Edits to a nanobody against Arabidopsis thaliana glycosyltransferase family protein 64 C3

The surface that this nanobody covers on glycosyltransferase family protein 64 C3 is built mostly from helices and loops, with arginines and lysines interspersed among acidic, polar and nonpolar side chains. All structures and binding outcomes described here are computed predictions, and none has been measured experimentally.

Target sequence: DPDPCDATNQREFQKLRSDQITVLINGYSEYRIPLLQTIVASYSSSSIVSSILVLWGNPSTPDQLLDQLYQNLTQYSPGSASISLIQQSSSSLNARFLPRSSVDTRAVLICDDDVEIDQRSLEFAFSVWKSNPDRLVGTFVRSHGFDLQGKEWIYTVHPDKYSIVLTKFMMMKQDYLFEYSCKGGVEMEEMRMIVDQMRNCEDILMNFVAADRLRAGPIMVGAERVRDWGDARNEEVEERVRDVGLSSRRVEHRKRRGNCIREFHRVMGKMPLMYSYGKVVNSVGEQGLCRKAGKLVFCDRD

Starting binder sequence: QVQLVESGGALVQPGGSLRLSCAASGFTFSDYWMSWYRQAPGKEREWVAGISGSGGYTYYEDSVKGRFTISRDDARNTVYLQMNSLKPEDTAVYYCARELYYDSSGEGYFDYWGQGTQVTVSS

A model of the two together, with the target as the first chain:
Amino acid sequence: DPDPCDATNQREFQKLRSDQITVLINGYSEYRIPLLQTIVASYSSSSIVSSILVLWGNPSTPDQLLDQLYQNLTQYSPGSASISLIQQSSSSLNARFLPRSSVDTRAVLICDDDVEIDQRSLEFAFSVWKSNPDRLVGTFVRSHGFDLQGKEWIYTVHPDKYSIVLTKFMMMKQDYLFEYSCKGGVEMEEMRMIVDQMRNCEDILMNFVAADRLRAGPIMVGAERVRDWGDARNEEVEERVRDVGLSSRRVEHRKRRGNCIREFHRVMGKMPLMYSYGKVVNSVGEQGLCRKAGKLVFCDRD
Amino acid sequence: QVQLVESGGALVQPGGSLRLSCAASGFTFSDYWMSWYRQAPGKEREWVAGISGSGGYTYYEDSVKGRFTISRDDARNTVYLQMNSLKPEDTAVYYCARELYYDSSGEGYFDYWGQGTQVTVSS
Repeated sequence: DPDPCDATNQREFQKLRSDQITVLINGYSEYRIPLLQTIVASYSSSSIVSSILVLWGNPSTPDQLLDQLYQNLTQYSPGSASISLIQQSSSSLNARFLPRSSVDTRAVLICDDDVEIDQRSLEFAFSVWKSNPDRLVGTFVRSHGFDLQGKEWIYTVHPDKYSIVLTKFMMMKQDYLFEYSCKGGVEMEEMRMIVDQMRNCEDILMNFVAADRLRAGPIMVGAERVRDWGDARNEEVEERVRDVGLSSRRVEHRKRRGNCIREFHRVMGKMPLMYSYGKVVNSVGEQGLCRKAGKLVFCDRD
Repeated sequence: QVQLVESGGALVQPGGSLRLSCAASGFTFSDYWMSWYRQAPGKEREWVAGISGSGGYTYYEDSVKGRFTISRDDARNTVYLQMNSLKPEDTAVYYCARELYYDSSGEGYFDYWGQGTQVTVSS
């Protein structure tokens, strides 16, 4: 789009499609193209997906490879979803949240090119989102925390609460694209620059935007099947990088994302992130009901 | 084509200081985050310190914070690690690494490494 922040791109929520979603998938690595094609085919097979936009961020990818990728995406993806391949003008992580005139759905799914989720779980997440359209809804969560000894905000995992949904799978209302990319004045401009400097943390910043606007935390949903191919133990990791211990890479990552949280707090002058304390699941057994001999009964019944 | 060459490793006494250097070539140095890692015998390579492309952000593993300082000189395409108050547990081969672009889900990639330089701290 020539001007992603043009007012004509910000349509009223009530005029947008309510029965389907638009999927925005980042792509960068040529090694992940086969997996990306599989993930797009999977999303396209769902009747709730209106369109899939593959956002290609690697400027050095040959045009011939991108042409072949687009042909494969459209040829081998079932269903009626429209598929677009968009070569982004920059490698900025902020660009994944740009508003686009082709997005005509109330809900947008932001996802990575290395996470697979089954169809029933995708549809369940959408059902949860429809009941909570102002909330971020996702399957991967993390937390902010305050380190009392160091007197600083940190990025962490708590066993019983969370405040941050990851862009591995993040469903949200379309309005947040405009809030992130087009609004908030000099504060948001500075925070987007911090994302660019860190080459990280656009997902954390979106969580700040949503929490500040809504004054509520995100919602974690369970999935029946999810595969995270982005784990450092996957074959797409170069041989040289495999010598680094997984715990050491996670320490560096946590420190960088903690710094993002501290910088966003400094710029805003407040901590808008809110904790949530629950996981919404689509499972009869997890609700105390079990299927026995084709009937729903309480799990503790003989 | 991309090369990272570490130097400055030595044998020092506890409490001593060393300055490691990593000379970089074959790429636009100022565009990349750089890190130092170390590997003691029989252990995994562990992250020590990192520095942003602009030099405005530095990060340290907890056990070296306050003792080690990472810095960069873009005119010389060099990353430094100033190590003060050295302890025997700092004994390791030290490597510098260039950060590749990575996904936002939590893992950075380091696509080029130096050969390493040995630091030994013993009395």

Numbering is sequential along each chain and follows no antibody scheme. In the starting model, binder Trp33 in CDR1 and Tyr57 in CDR2 rest on target Met198, while the binder's framework Trp47 lies against target Val251, Glu252 and Lys255. CDR3 reaches target Tyr28, Arg32 and Arg256. Each variant is made from, and compared with, the best design so far, called the template.

When E44G, G50D and Q82L are introduced, the predicted complex is tighter. In CDR2, Gly50 has no lasting partner, whereas Asp50 forms salt bridges with target Arg249 and Arg256, although it also approaches the like-charged target Glu252. In the framework, Gly44 gives up the glutamate's contact with target Gly245, and position 82 stays off the interface. The new charge pairing is a plausible cause, but the edits are not tested separately. All three enter the template.

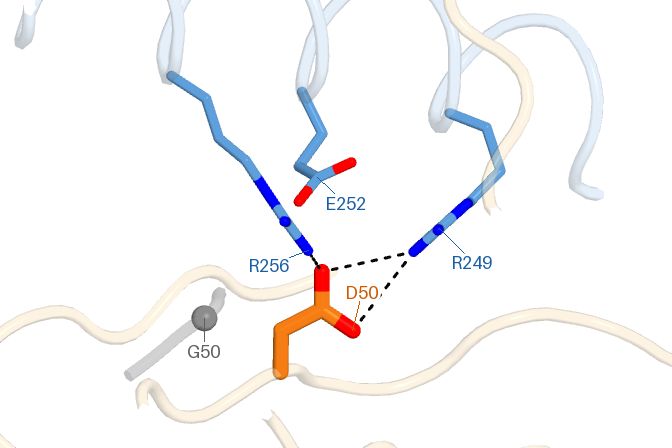
G50D is shown with the old side chain in gray, the new one in orange, and target Arg249, Glu252 and Arg256 in blue. The close-ups each come from a single predicted structure, whose polar contacts are dashed; the text follows the consensus of the predictions, so the two can differ.

Following Y101W, predicted affinity decreases relative to the template. Tyr101 in CDR3 rests on target Tyr28, and the larger tryptophan also reaches target Leu93 and Arg199. However, binder Trp33 and Leu100 lose hydrogen bonds to target Met198 and Arg199, respectively, suggesting that the indole gains its contacts at its neighbors' expense. Tyr101 is retained.

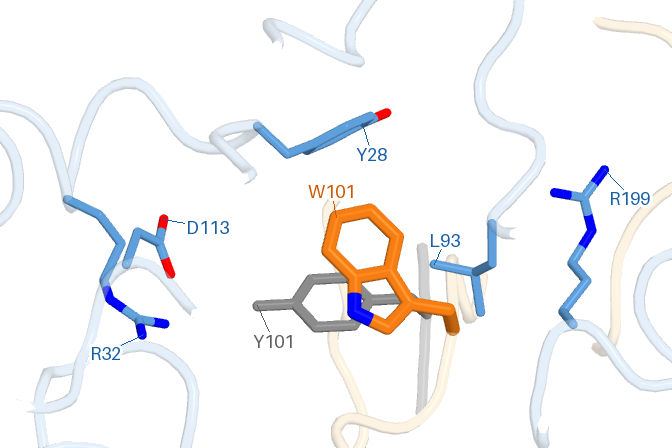
Y101W is shown with target Tyr28, Leu93 and Arg199.

For the variant carrying K43E, E61A and S104D, we would expect binding on par with the template's. Ser104 in CDR3 lies against target Leu166. Asp104 keeps that contact and adds salt bridges to target Arg142 and Arg257 and a hydrogen bond to target Tyr155. Framework position 43 remains free, and position 61 still only grazes target Ser248. The cost of stripping water from a carboxylate may offset the new bonds. The template is unchanged.

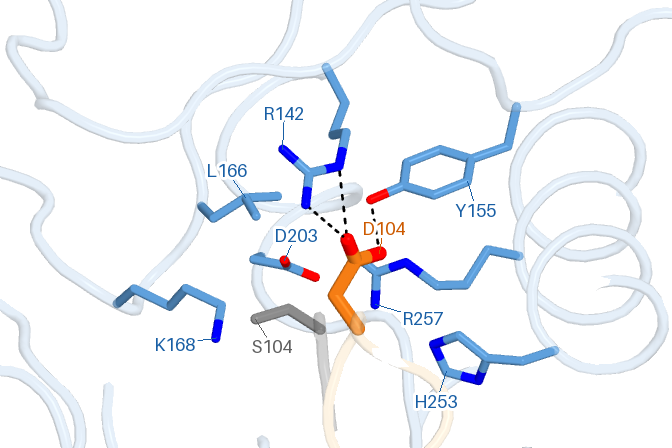
S104D is shown with target Arg142, Tyr155, Leu166 and Arg257.

For K43E alone, the predicted effect on binding is neutral. Neither lysine nor glutamate holds a contact with the target, which probably explains why reversing this framework charge matters little. The edit is not kept.

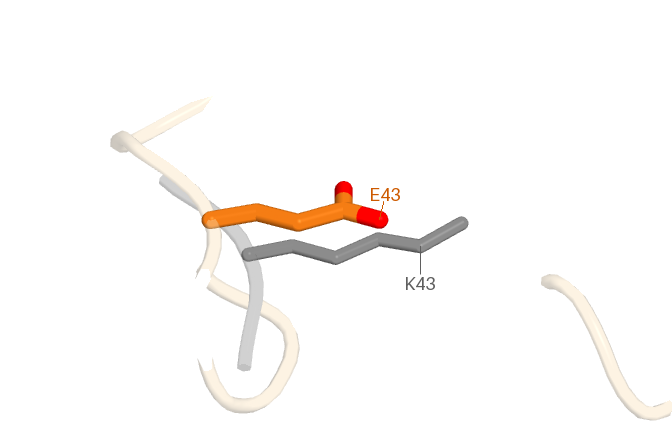
K43E is shown, with no target residue near enough to draw.

The G106K variant is predicted to gain affinity. Gly106 in CDR3 offers only a backbone hydrogen bond to target His253. Lysine preserves it and adds a salt bridge to target Glu202, a hydrogen bond to target Thr167 and packing against target Asn200, despite the nearby positive charge of target Arg96. The binder also shifts on the target, so the benefit may come from the new placement as well as the side chain. This variant becomes the template.

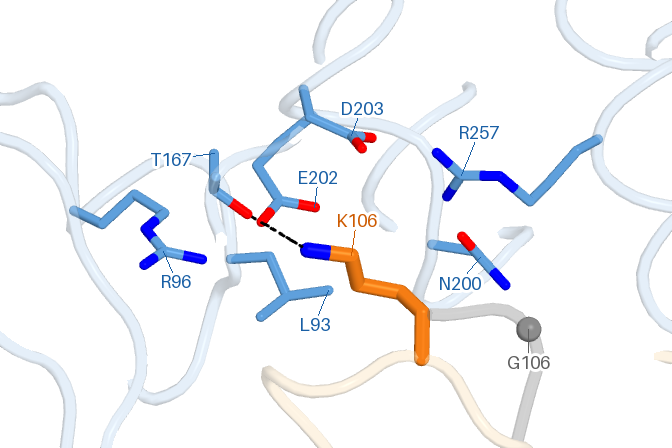
G106K is shown with target Arg96, Thr167, Asn200 and Glu202, with the old binder overlaid on the new pose.

When W33Q, Y59D and E107W are introduced, the predicted complex is far weaker. In the template, Trp33 lies against target Met198, Arg199 and Arg256, and Tyr59 in CDR2 against target Lys255, Arg256 and Asn259. Glu107 in CDR3 merely brushes target Gly230 and Arg249. The variant cannot be placed reliably, so its contacts are unknown. Removing aromatic rings that cover methionine and long basic side chains is a likely cost, although added bulk at position 107 could also contribute. None of the edits is kept.

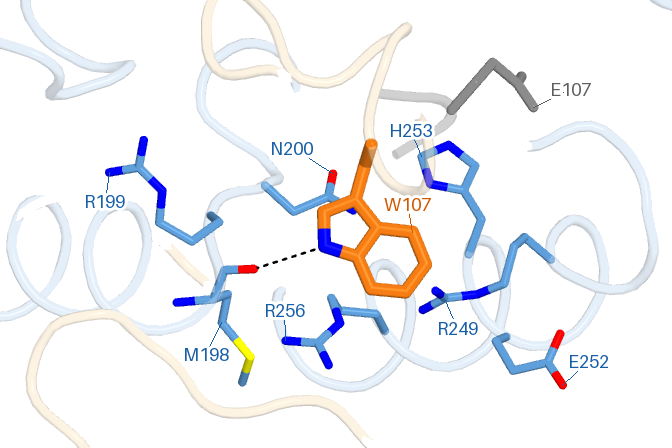
E107W is shown with target Arg249, Glu252, His253 and Arg256, with the old binder overlaid on the new pose.

Following V5Q and K106S, predicted affinity is maintained. Framework position 5 has no partner in either form. Ser106 gives up the lysine's contacts and settles against target Gly230, while binder Asp31 and Arg45 gain salt bridges to target Arg199 and Asp243, respectively. The lysine's bridge therefore appears replaceable, perhaps because other contacts compensate. The template stays as it is.

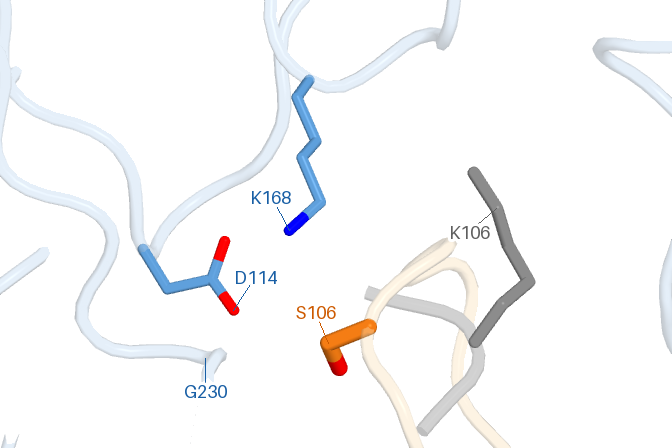
K106S is shown with target Asp114, Lys168 and Gly230, with the old binder overlaid on the new pose.

For the S105D variant, we would expect weaker binding than the template's. Ser105 in CDR3 lightly touches target Asp112 and Asp114. Aspartate instead contacts target Leu166 and His253 and pairs with target Arg257, while binder Lys106 loses its backbone hydrogen bond to that histidine. A negative charge beside the acidic pair may push the loop into a less favorable arrangement. Ser105 is retained.

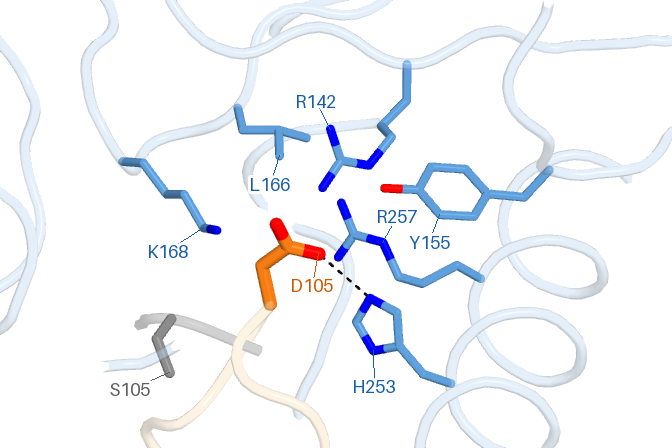
S105D is shown with target Leu166, His253 and Arg257, with the old binder overlaid on the new pose.

For Y59F with K106G, the predicted effect on binding is favorable. Phe59 loses the tyrosine's hydrogen bond to target Asn259 but keeps the ring's packing and extends it to target Met198, a good partner for a nonpolar ring. Gly106 sheds the lysine's interactions and only skims target Arg249 and His253. The binder shifts, and its Ser104 and Ser105 gain hydrogen bonds to target Asp112 and the backbone of target Gly230, respectively. Both edits enter the template. Because it now differs from the earlier Gly106 template only by Y59F, the successive gains indirectly support phenylalanine here.

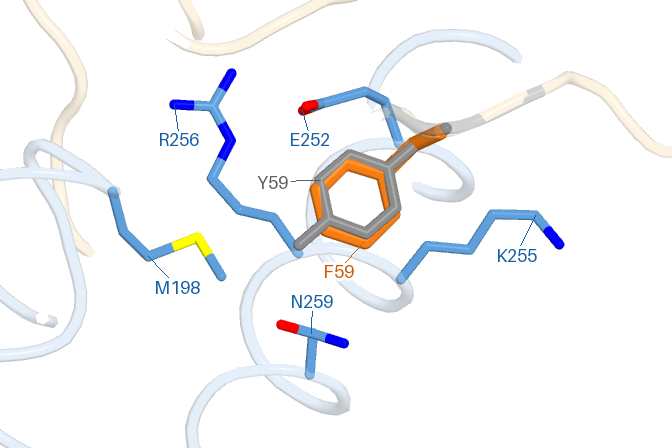
Y59F is shown with target Met198, Lys255, Arg256 and Asn259.

Following L100I, Y102E and G106R, all in CDR3, predicted affinity is maintained. Ile100 loses the leucine's contacts with target Tyr28 and Arg199. Tyr102 sits among target Asn200, Glu252, His253 and Arg256, whereas Glu102 meets target Tyr28 and pairs with target Arg32. Arg106 replaces the glycine's slight contacts with a salt bridge to target Asp114, close to the like-charged target Arg32. The binder moves, apparently trading one set of interactions for a comparable one. The edits are not kept.

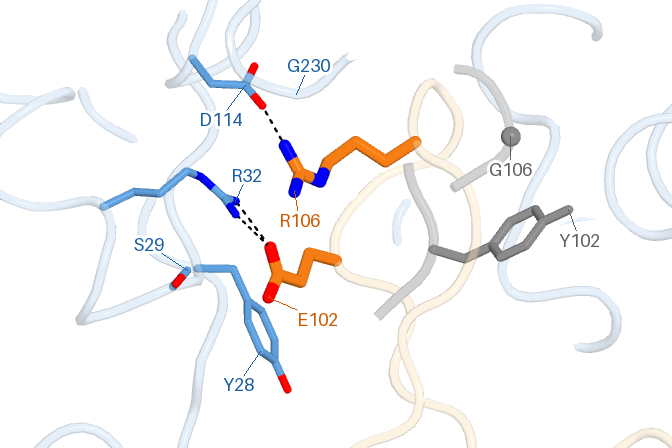
Y102E and G106R are shown with target Tyr28, Arg32 and Asp114, with the old binder overlaid on the new pose.

Made on the current template, the S105D variant is predicted to lose affinity. The serine's hydrogen bond to target Gly230 gives way to salt bridges with target Arg142, Lys168 and Arg250. However, Asp105 lies near target Asp231, and binder Ser104 loses its bond to target Asp112. In both backgrounds, dehydrating the charge and rearranging the loop may cost more than the bridges return. Serine stays.

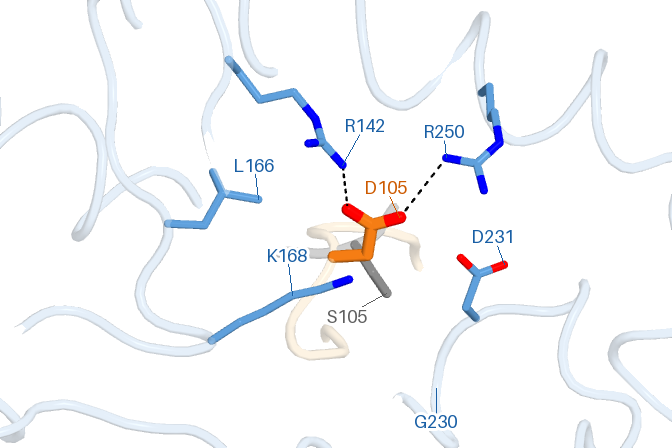
S105D is shown with target Arg142, Lys168, Gly230, Asp231 and Arg250.

When A10G, A75V and V79L are introduced, the predicted complex is about as tight as before. None of these framework positions engages the target before or after editing, consistent with the tolerance of small changes in size. The template is unchanged.

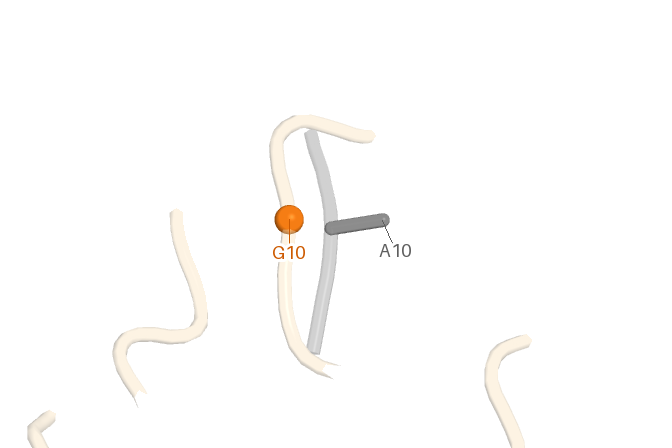
A10G is shown, with no target residue close enough to include.

For the variant with A10G and D74N, we would expect binding on par with the template's. Both framework positions remain without a target partner, so removing a methyl group and a negative charge breaks no direct interaction. Neither edit is kept.

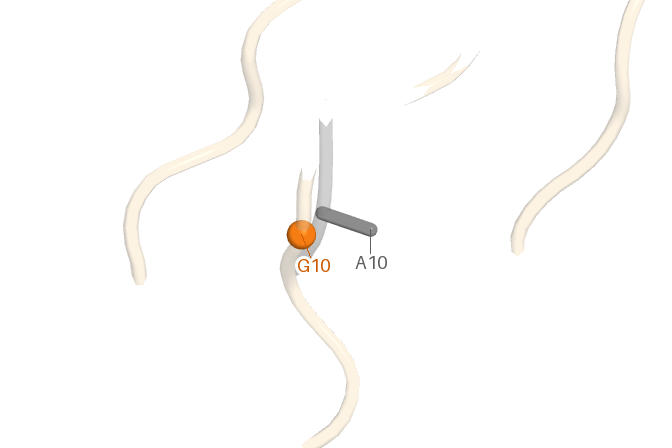
A10G is shown, with no target residue within drawing range.

For Y109F, the predicted effect on binding is neutral. Tyr109 in CDR3 makes glancing contact with target Ser29 and Arg240, while phenylalanine lies against target Arg32, Arg240 and Val241. Binder Tyr57, Ser104 and Ser105 lose hydrogen bonds, which may cancel the added packing. Tyr109 is retained.

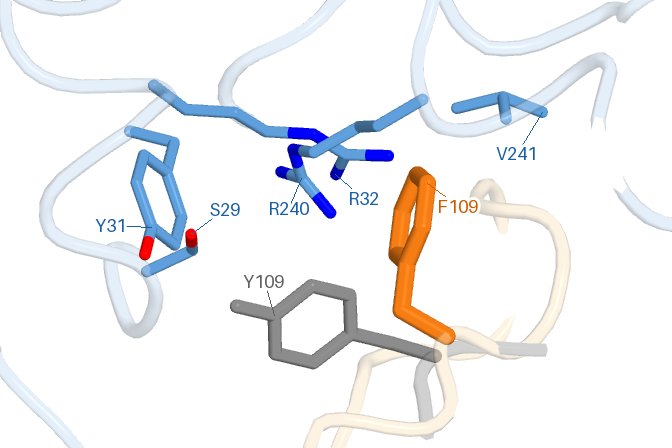
Y109F is shown with target Ser29, Arg32, Arg240 and Val241.

The best design carries E44G, G50D, Y59F and Q82L, with position 106 back at glycine. It is predicted to bind far better than the starting nanobody, and its interface is modelled with confidence.

Final binder sequence: QVQLVESGGALVQPGGSLRLSCAASGFTFSDYWMSWYRQAPGKGREWVADISGSGGYTFYEDSVKGRFTISRDDARNTVYLLMNSLKPEDTAVYYCARELYYDSSGEGYFDYWGQGTQVTVSS

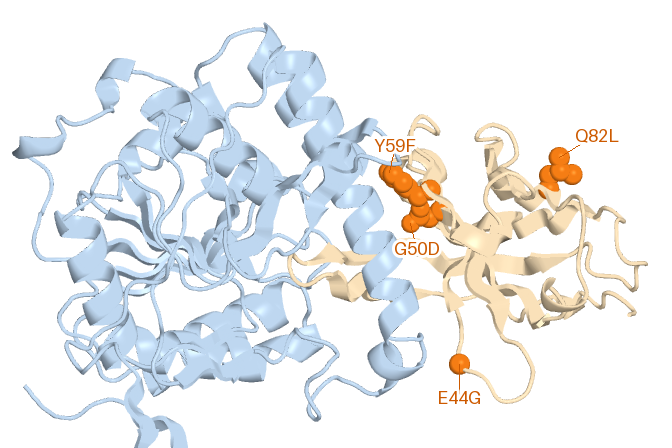
The whole final complex is shown with the target in pale blue, the binder in pale orange, and side chains that differ from the start as orange spheres.

Against this target, the predictions favor aromatic side chains at binder positions 33, 47, 57 and 59, covering target Met198 and the helix bearing target Lys255 and Arg256, with phenylalanine preferred at binder position 59. Acidic residues complement this packing: binder Asp50 and Glu99 pair with target Arg256, binder Asp62 with target Lys255, binder Asp103 with target Arg32, and binder Glu107 with target Arg249. Most of these assignments rest on modelled contacts or combined edits. Within CDR3, the predictions favor tyrosine over tryptophan at 101 and small, neutral serine over aspartate at 105, while 106 accepts varied side chains. They argue against combining polar replacements at 33 and 59 with a bulky residue at 107, and show little return from framework edits away from the interface. They also caution against judging an edit by its new salt bridges without checking what neighboring residues lose.